The target was an HTH LytTR-type domain-containing protein from Dialister, possibly a single domain of it.

Target sequence: MPLSGIAPYIRGEAATFIPNSSFAQEIVLISTEKSDRSLFYTTSGIIESKMTLRDIESLLFPLGFFRTHKGYIVNLSMIQEIQNQDNGTLLLTLAHYPREKVPVSRHYIKDFKNTLHLV

Starting nanobody, numbered sequentially rather than by an antibody scheme: QVQLVESGGGLVQAGGSLRLSCTASGYTLDDALLAWYRQAPGKERELVAAISSDGITNYADSVKGRFTISRDNTKNTVSLQMDSLKPEDTAVYYCNAFNLDFPKRKVLYFWGQGTQVTVSS

Modelled complex:
């Protein structure tokens, strides 16, 4: 069910996310906001890595991962809800980690909306 | 002990072709994300091409249409066919594998030693 997390924004036309590797089914988000290291939030737990978000972004972008903020990369297929904020940014709710609200900052918001075909 | 070993580099004239190969020992590449990076003198390392276990590929804009990444899991290899080479492609090329090991809770991130590609005018 590739579009369940973004259904409110894509009801008229389906955005197509190419089914990808096992990583796309297991990695939910990557963040540096709670650690000096990159934390991979997976369906099986949190794993630390010395990789930078820049390196992770380059490798995982073609698998449906998107950098939404200087401290976050998200799996687009794991998005359950997209909430507009008063300041014009977005806040994401993700599968498996509903308490980890992920921002889409102004720097990334245009490309994020284009990627998901949001208006 | 995991080793990634690149081969196929060398000197070639502009417009020529090379095929790079990378073979792993001590680790099975089947479900890894495989990539080629390059680093020219005085420049930062850059991603050239990547291929997922499901065959999804990505290329740097500078190489699209000229380079082709492929994998052969039966031979435990990843390859980069480089056609229409330009002097700007001169760099050390590195093989890379990325994976997650859930039982051990580790990110696996392996690099080869690199192979030199030099494209003359």
């Amino acid at each position: 069910m590739p579009l369940s997390g973004i259904a409110p924004y894509i009801r008229g036309e389906a955005a197509t996310f190419i089914p990808n590797s096992s990583f796309a089914q297991e990695i939910v988000l990557i963040s540096t906001e709670k650690s000096d290291r990159s934390l991979f939030y997976t369906t099986s737990g949190i794993i630390e890595s010395k990789m930078t978000l820049r390196d992770i972004e380059s490798l995982l972008f073609p698998l449906g991962f998107f950098r939404t903020h200087k401290g976050y990369i998200v799996n687009l297929s794991m998005i359950q809800e997209i909430q507009n904020q008063d300041n014009g940014t977005l806040l994401l709710t993700l599968a498996h980690y509903p308490r980890e609200k992920v921002p889409v900052s102004r720097h990334y918001i245009k490309d994020f909306k284009n990627t998901l075909h949001l208006v | 002990q995991v080793q990634l070993v690149e081969s196929g580099g060398g000197l070639v004239q502009a417009g020529g072709s090379l095929r790079l190969s990378c073979t792993a020992s001590g680790y099975t590449l089947d479900d890894a994300l495989l990539a080629w990076y390059r680093q020219a003198p005085g420049k930062e390392r850059e991603l050239v091409a990547a291929i997922s276990s499901d065959g999804i590929t990505n290329y740097a804009d500078s190489v699209k249409g000229r380079f082709t990444i492929s994998r052969d899991n039966t031979k435990n290899t990843v390859s980069l066919q480089m056609d229409s080479l330009k002097p700007e492609d001169t760099a050390v090329y590195y093989c890379n594998a990325f994976n997650l090991d859930f039982p051990k809770r580790k990110v696996l991130y392996f690099w080869g030693q690199g192979t030199q590609v030099t494209v003359s005018s």

All structures and binding effects described here were predicted by computation, not measured in a laboratory.

With proline in place of the binder's Leu33 and valine in place of Arg105, the predicted interaction was greatly weakened. Leu33, in CDR1, had rested against the target's Leu59, and Arg105, in CDR3, had hydrogen-bonded to the backbone of target Ser44. Proline constrains the chain and valine cannot make that side-chain bond, but no reliable pose emerged to show which mattered.

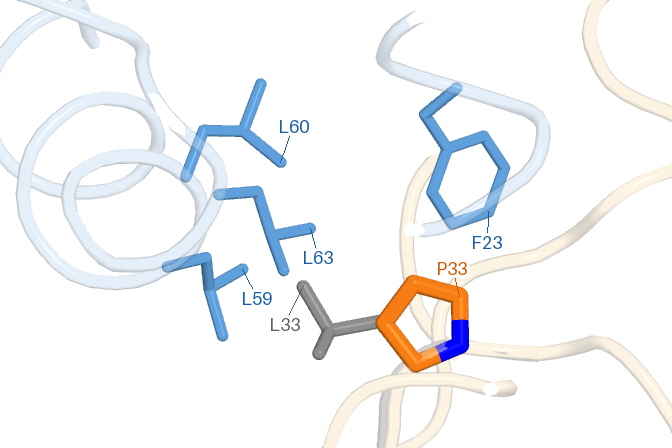
Proline in place of Leu33, overlaid on the earlier pose near target Phe23, Leu59, Leu60 and Leu63, with the old side chain gray, the new one orange and target residues blue. Throughout, dashed lines are the polar contacts of just the one model drawn; the text follows the consensus of the predictions, so the two can differ.

For the design with leucine in place of Phe102 and glutamate in place of Lys106, both in CDR3, the predicted affinity improved. Leu102 kept the ring's contacts with target Glu26 and Thr42 but gave up Ser44 and Ile47, while position 106 only grazed target Ile47 with either charge. The binder's Leu100 also left target Phe23, so the contacts did not explain the gain. This design became the template.

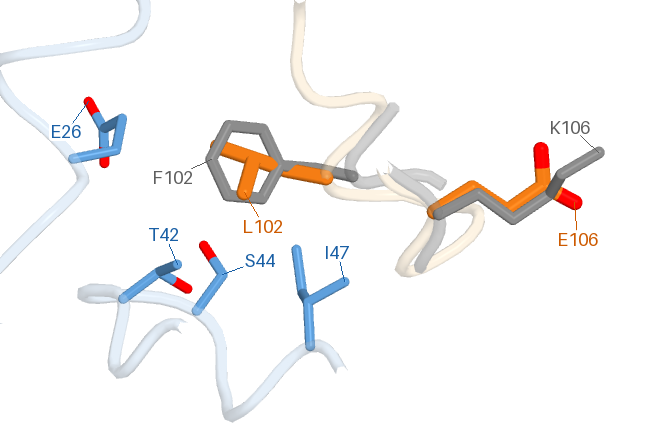
Leucine in place of Phe102 and glutamate in place of Lys106, with target Glu26, Thr42, Ser44 and Ile47.

Methionine in place of Leu33, leucine in place of Ala35 and threonine in place of Asp54 were together very unfavorable for predicted binding. Met33 added target Leu63 to its contacts with Phe23 and Leu59, and Leu35 pressed on Leu59, which alanine had only brushed. In CDR2, the backbone hydrogen bond from position 54 moved from target Ser21 to Asn20, and the binder's Ile56 lost Leu63. The extra bulk may have crowded the interface.

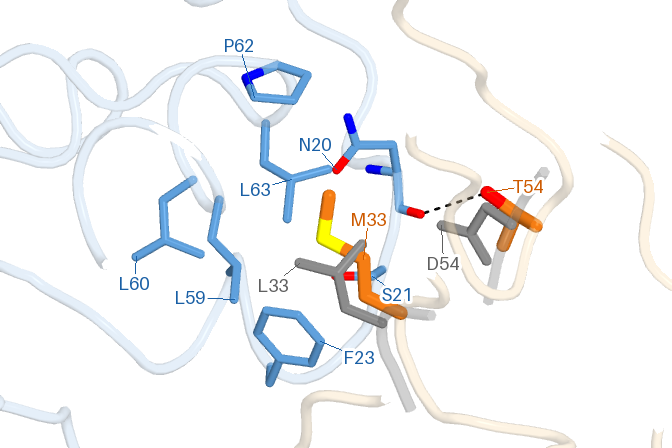
Methionine in place of Leu33 and threonine in place of Asp54, with target Asn20, Ser21, Phe23, Leu59 and Leu63.

Valine in place of Ala50, tyrosine in place of Ser52 and methionine in place of Asn99 seemed to hurt badly in the prediction. Val50 and Met99 hardly engaged the target. Tyr52, in CDR2, hydrogen-bonded to the backbone of target Leu59 and lay against Pro62 and Leu63, while the binder's Ile56 lost Leu63. The ring may have displaced a useful neighbor, though its effect was not isolated.

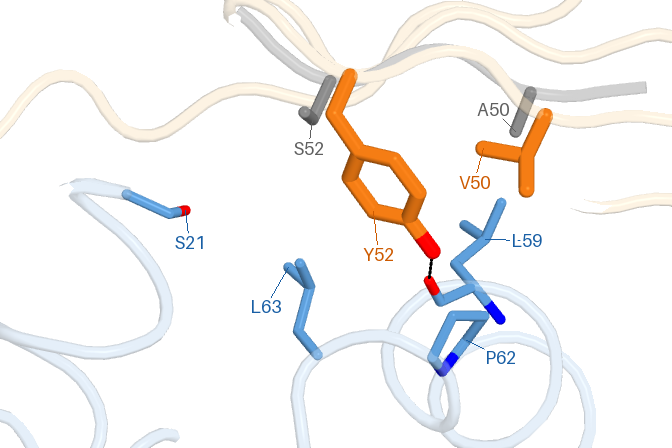
Tyrosine in place of Ser52 and valine in place of Ala50, with target Ser21, Leu59, Pro62 and Leu63.

In the design with isoleucine in place of Leu29 and serine in place of Asn99, the modelled interaction was weakened. Position 29, in CDR1, had no lasting target contact, and position 99, in CDR3, only skimmed target Phe23 before and after. The binder's Leu100 regained Phe23, leaving the decline unexplained.

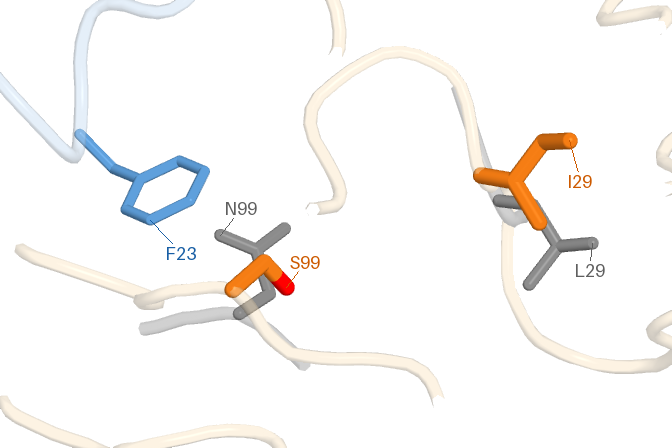
Serine in place of Asn99 and isoleucine in place of Leu29, with target Phe23.

With phenylalanine in place of Tyr109, the predicted affinity declined. This CDR3 ring stayed on target Met51 and, without its hydroxyl, also reached Leu59. The binder's Ile56 and Leu100 picked up target Pro19 and Phe23, respectively. The added contacts gave no clear reason for the loss.

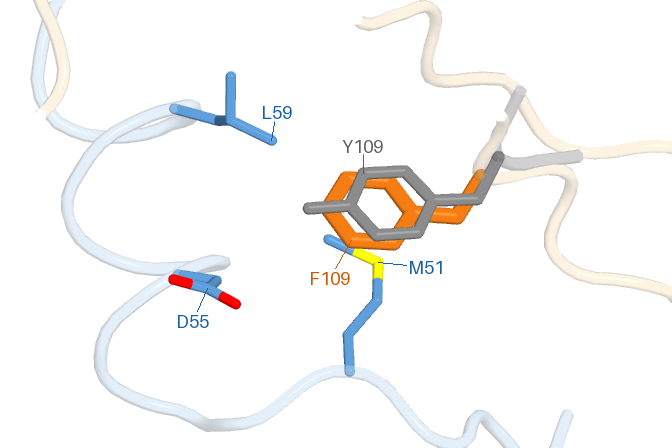
Phenylalanine in place of Tyr109, with target Met51, Asp55 and Leu59.

Tyrosine in place of Ala32, glutamine in place of Leu33 and proline in place of Leu102 were strongly unfavorable for computed binding, and the pose became uncertain. Ala32 had sat at the edge of target Phe23, Leu33 on Phe23 and Leu59, and Leu102 on Glu26 and Thr42. A bulky ring, a polar amide on a greasy patch or a stiffened CDR3 could each have been responsible.

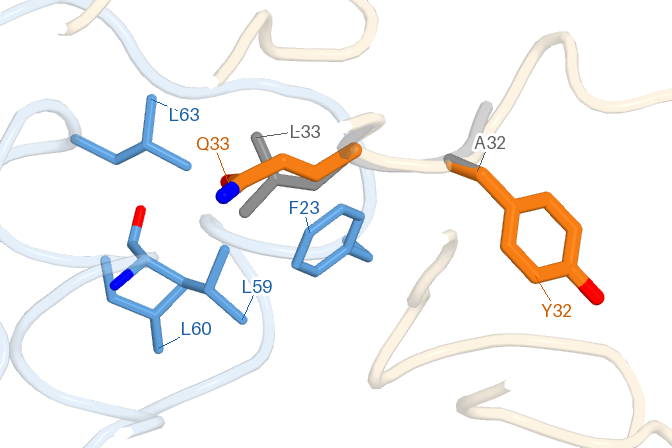
Glutamine in place of Leu33 and tyrosine in place of Ala32, overlaid on the earlier pose near target Phe23, Leu59, Leu60 and Leu63.

Leucine in place of Ala32, tryptophan in place of Leu33 and leucine in place of Asp54 appeared to do great harm to predicted binding. The model found no convincing placement. The CDR1 swaps added bulk where the template met target Phe23 and Leu59, and leucine's side chain could not hydrogen-bond to the backbone of target Ser21 as Asp54 had.

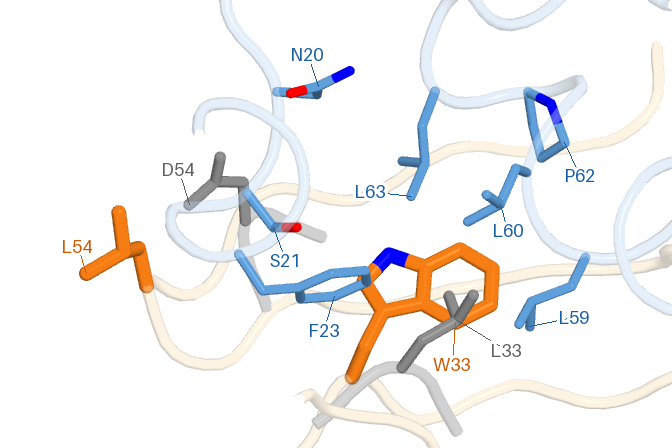
Tryptophan in place of Leu33 and leucine in place of Asp54, with target Asn20, Ser21, Phe23, Leu59 and Leu63.

With serine in place of Asp30, isoleucine in place of Leu33 and phenylalanine in place of Tyr109, the predicted interaction was strengthened. Ile33 kept target Phe23 and Leu59 and added Leu63, and the binder's Asn58 gained a hydrogen bond to the backbone of target Ser58. Position 30 stayed clear of the target, and Phe109 remained on Met51. Isoleucine's branched shape may have suited the hydrophobic patch, but the credit could not be divided. All three swaps passed into the new template.

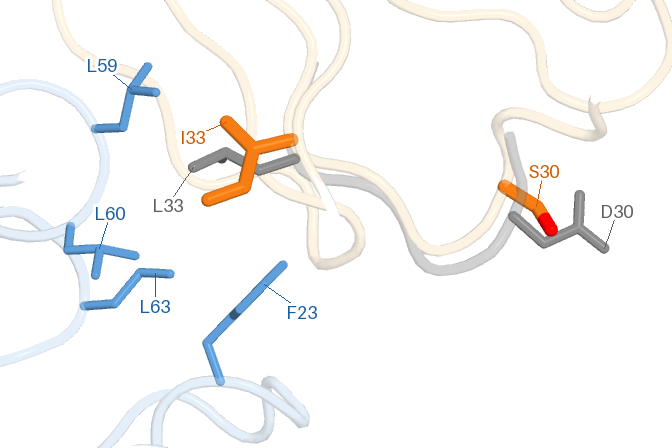
Isoleucine in place of Leu33 and serine in place of Asp30, with target Phe23, Leu59, Leu60 and Leu63.

For the design with valine in place of Ile33, isoleucine in place of Asn58 and histidine in place of Arg105, the expected affinity fell sharply. No dependable pose was found. The swaps shortened the side chain facing target Phe23, Leu59 and Leu63, and replaced the residues that had hydrogen-bonded to the target backbone at Ser58 and Ser44.

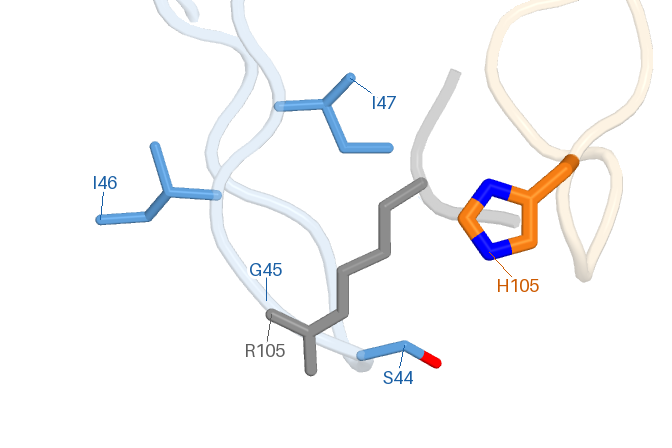
Histidine in place of Arg105, overlaid on the earlier pose near target Ser44, Gly45, Ile46 and Ile47.

Isoleucine in place of Ala35 was highly unfavorable for predicted binding. It packed against target Leu59, which alanine had scarcely reached. Leucine had done the same in an earlier design that also fared poorly, suggesting that this CDR1 position had room only for a small side chain.

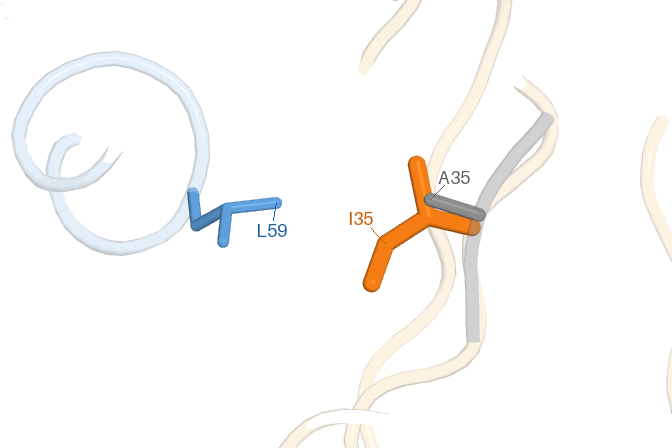
Isoleucine in place of Ala35, with target Leu59.

Glutamate in place of Ile33 seemed to hurt modelled binding severely, leaving no trustworthy pose. Isoleucine had nestled among target Phe23, Leu59 and Leu63. Burying a carboxylate there would probably have cost it its water without offering a compensating charge.

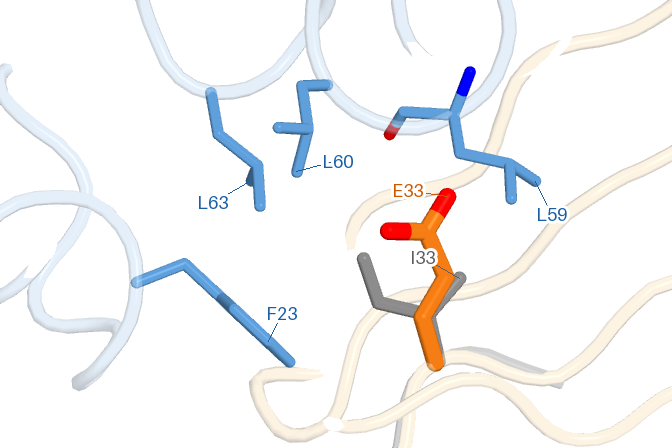
Glutamate in place of Ile33, overlaid on the earlier pose near target Phe23, Leu59, Leu60 and Leu63.

With serine in place of Asn99 as the only swap, the predicted interaction was greatly strengthened. Serine settled against target Phe23, which asparagine had only grazed, while the binder's Phe98 gained target Leu60 and Arg105 gained target Ile47. The smaller residue may have let CDR3 sit closer. It had made no such packing when paired with Ile29 on the earlier template, so the benefit apparently depended on its surroundings. This design became the template.

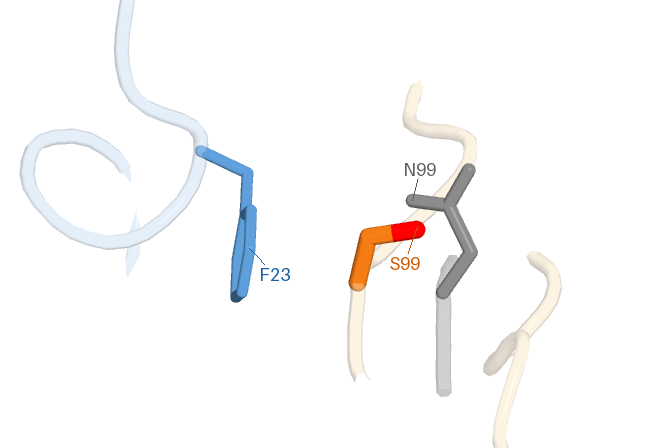
Serine in place of Asn99, with target Phe23.

With glutamine in place of Asp54 and aspartate in place of Arg105, the computed affinity dropped steeply. Asp54 had no steady contact in this template, and glutamine only brushed target Pro19 and Ser21. Asp105 lost the hydrogen bond to the backbone of target Ser44 and nearly all contact with Ile47. That was the likelier cause, since aspartate lacks arginine's reach and donor groups.

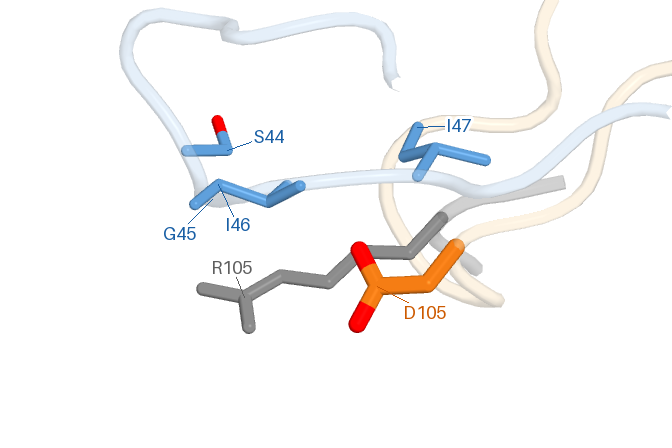
Aspartate in place of Arg105, with target Ser44, Gly45, Ile46 and Ile47.

Valine in place of Ile33, on its own, was very unfavorable for predicted binding. One carbon shorter, it kept target Phe23 and Leu59 but no longer reached Leu63. Hydrophobic character alone was apparently not enough without the length to fill the site.

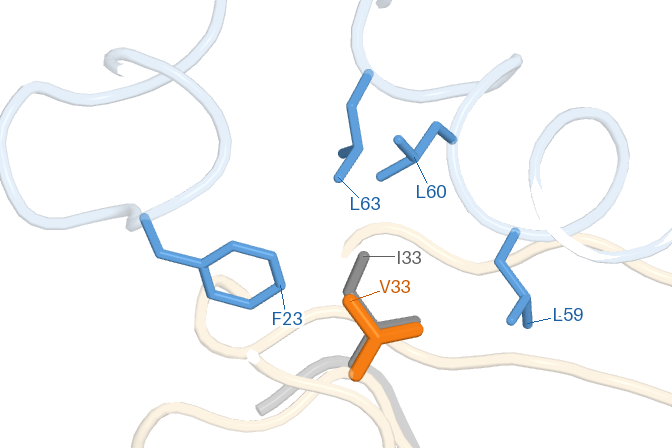
Valine in place of Ile33, with target Phe23, Leu59, Leu60 and Leu63.

Asparagine in place of Ile33 seemed to hurt greatly in the prediction, and the binder could not be placed with confidence. Although close to isoleucine in size, the polar amide probably found no hydrogen-bond partners among the side chains of target Phe23, Leu59 and Leu63.

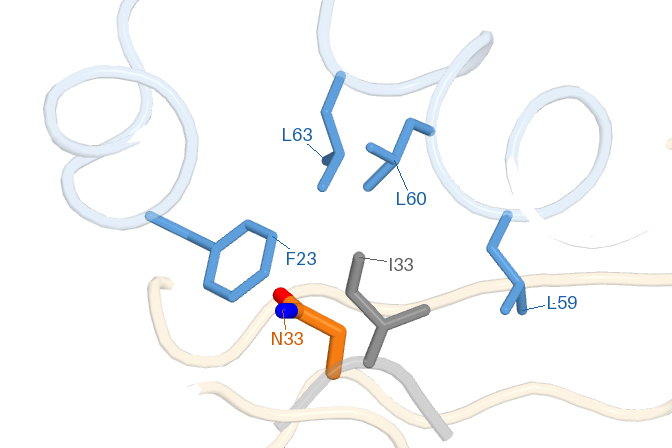
Asparagine in place of Ile33, overlaid on the earlier pose near target Phe23, Leu59, Leu60 and Leu63.

The best design carried Ser30, Ile33, Ser99, Leu102, Glu106 and Phe109. It had a confidently modelled interface and far better predicted binding than the starting nanobody.

Final sequence: QVQLVESGGGLVQAGGSLRLSCTASGYTLSDAILAWYRQAPGKERELVAAISSDGITNYADSVKGRFTISRDNTKNTVSLQMDSLKPEDTAVYYCNAFSLDLPKREVLFFWGQGTQVTVSS

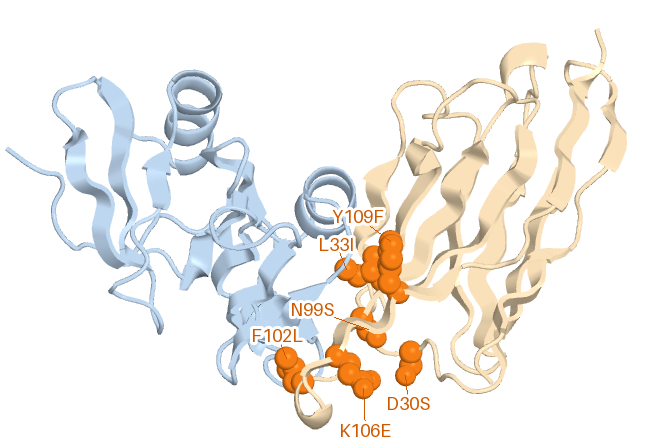
The whole final complex, with the target pale blue, the binder pale orange and the side chains that differ from the start as orange spheres.

The predictions favored closely fitted hydrophobic packing around target Phe23, Leu59 and Leu63. Isoleucine at binder position 33 met this patch, and the binder's Phe98 and Leu100 extended the packing across target Phe23, Ile27, Phe40, Met51, Leu59 and Leu60. Small residues were favored alongside: alanine at 35 and, in the later template, serine at 99. Further along CDR3, Leu102 covered target Glu26 and Thr42, Val107 covered Phe40 and Ser49, and an aromatic ring at 109 covered Met51. The binder's Ser52, Ile56 and Asn58 lay against target Pro62 or Leu63, and its framework Leu47 against target Ser58.

Polar anchors came from the binder's Glu44, salt-bridged to target Arg54, and from Arg105, hydrogen-bonded to the backbone of target Ser44. Every design that replaced Arg105 fared far worse, though always with other swaps present. The predictions argued most clearly against charged, polar or shorter side chains at 33 and against bulk at 35, and more tentatively against enlarging 32 or 52. Extra contacts often came with weaker predicted binding, so fit seemed to matter more than added bulk.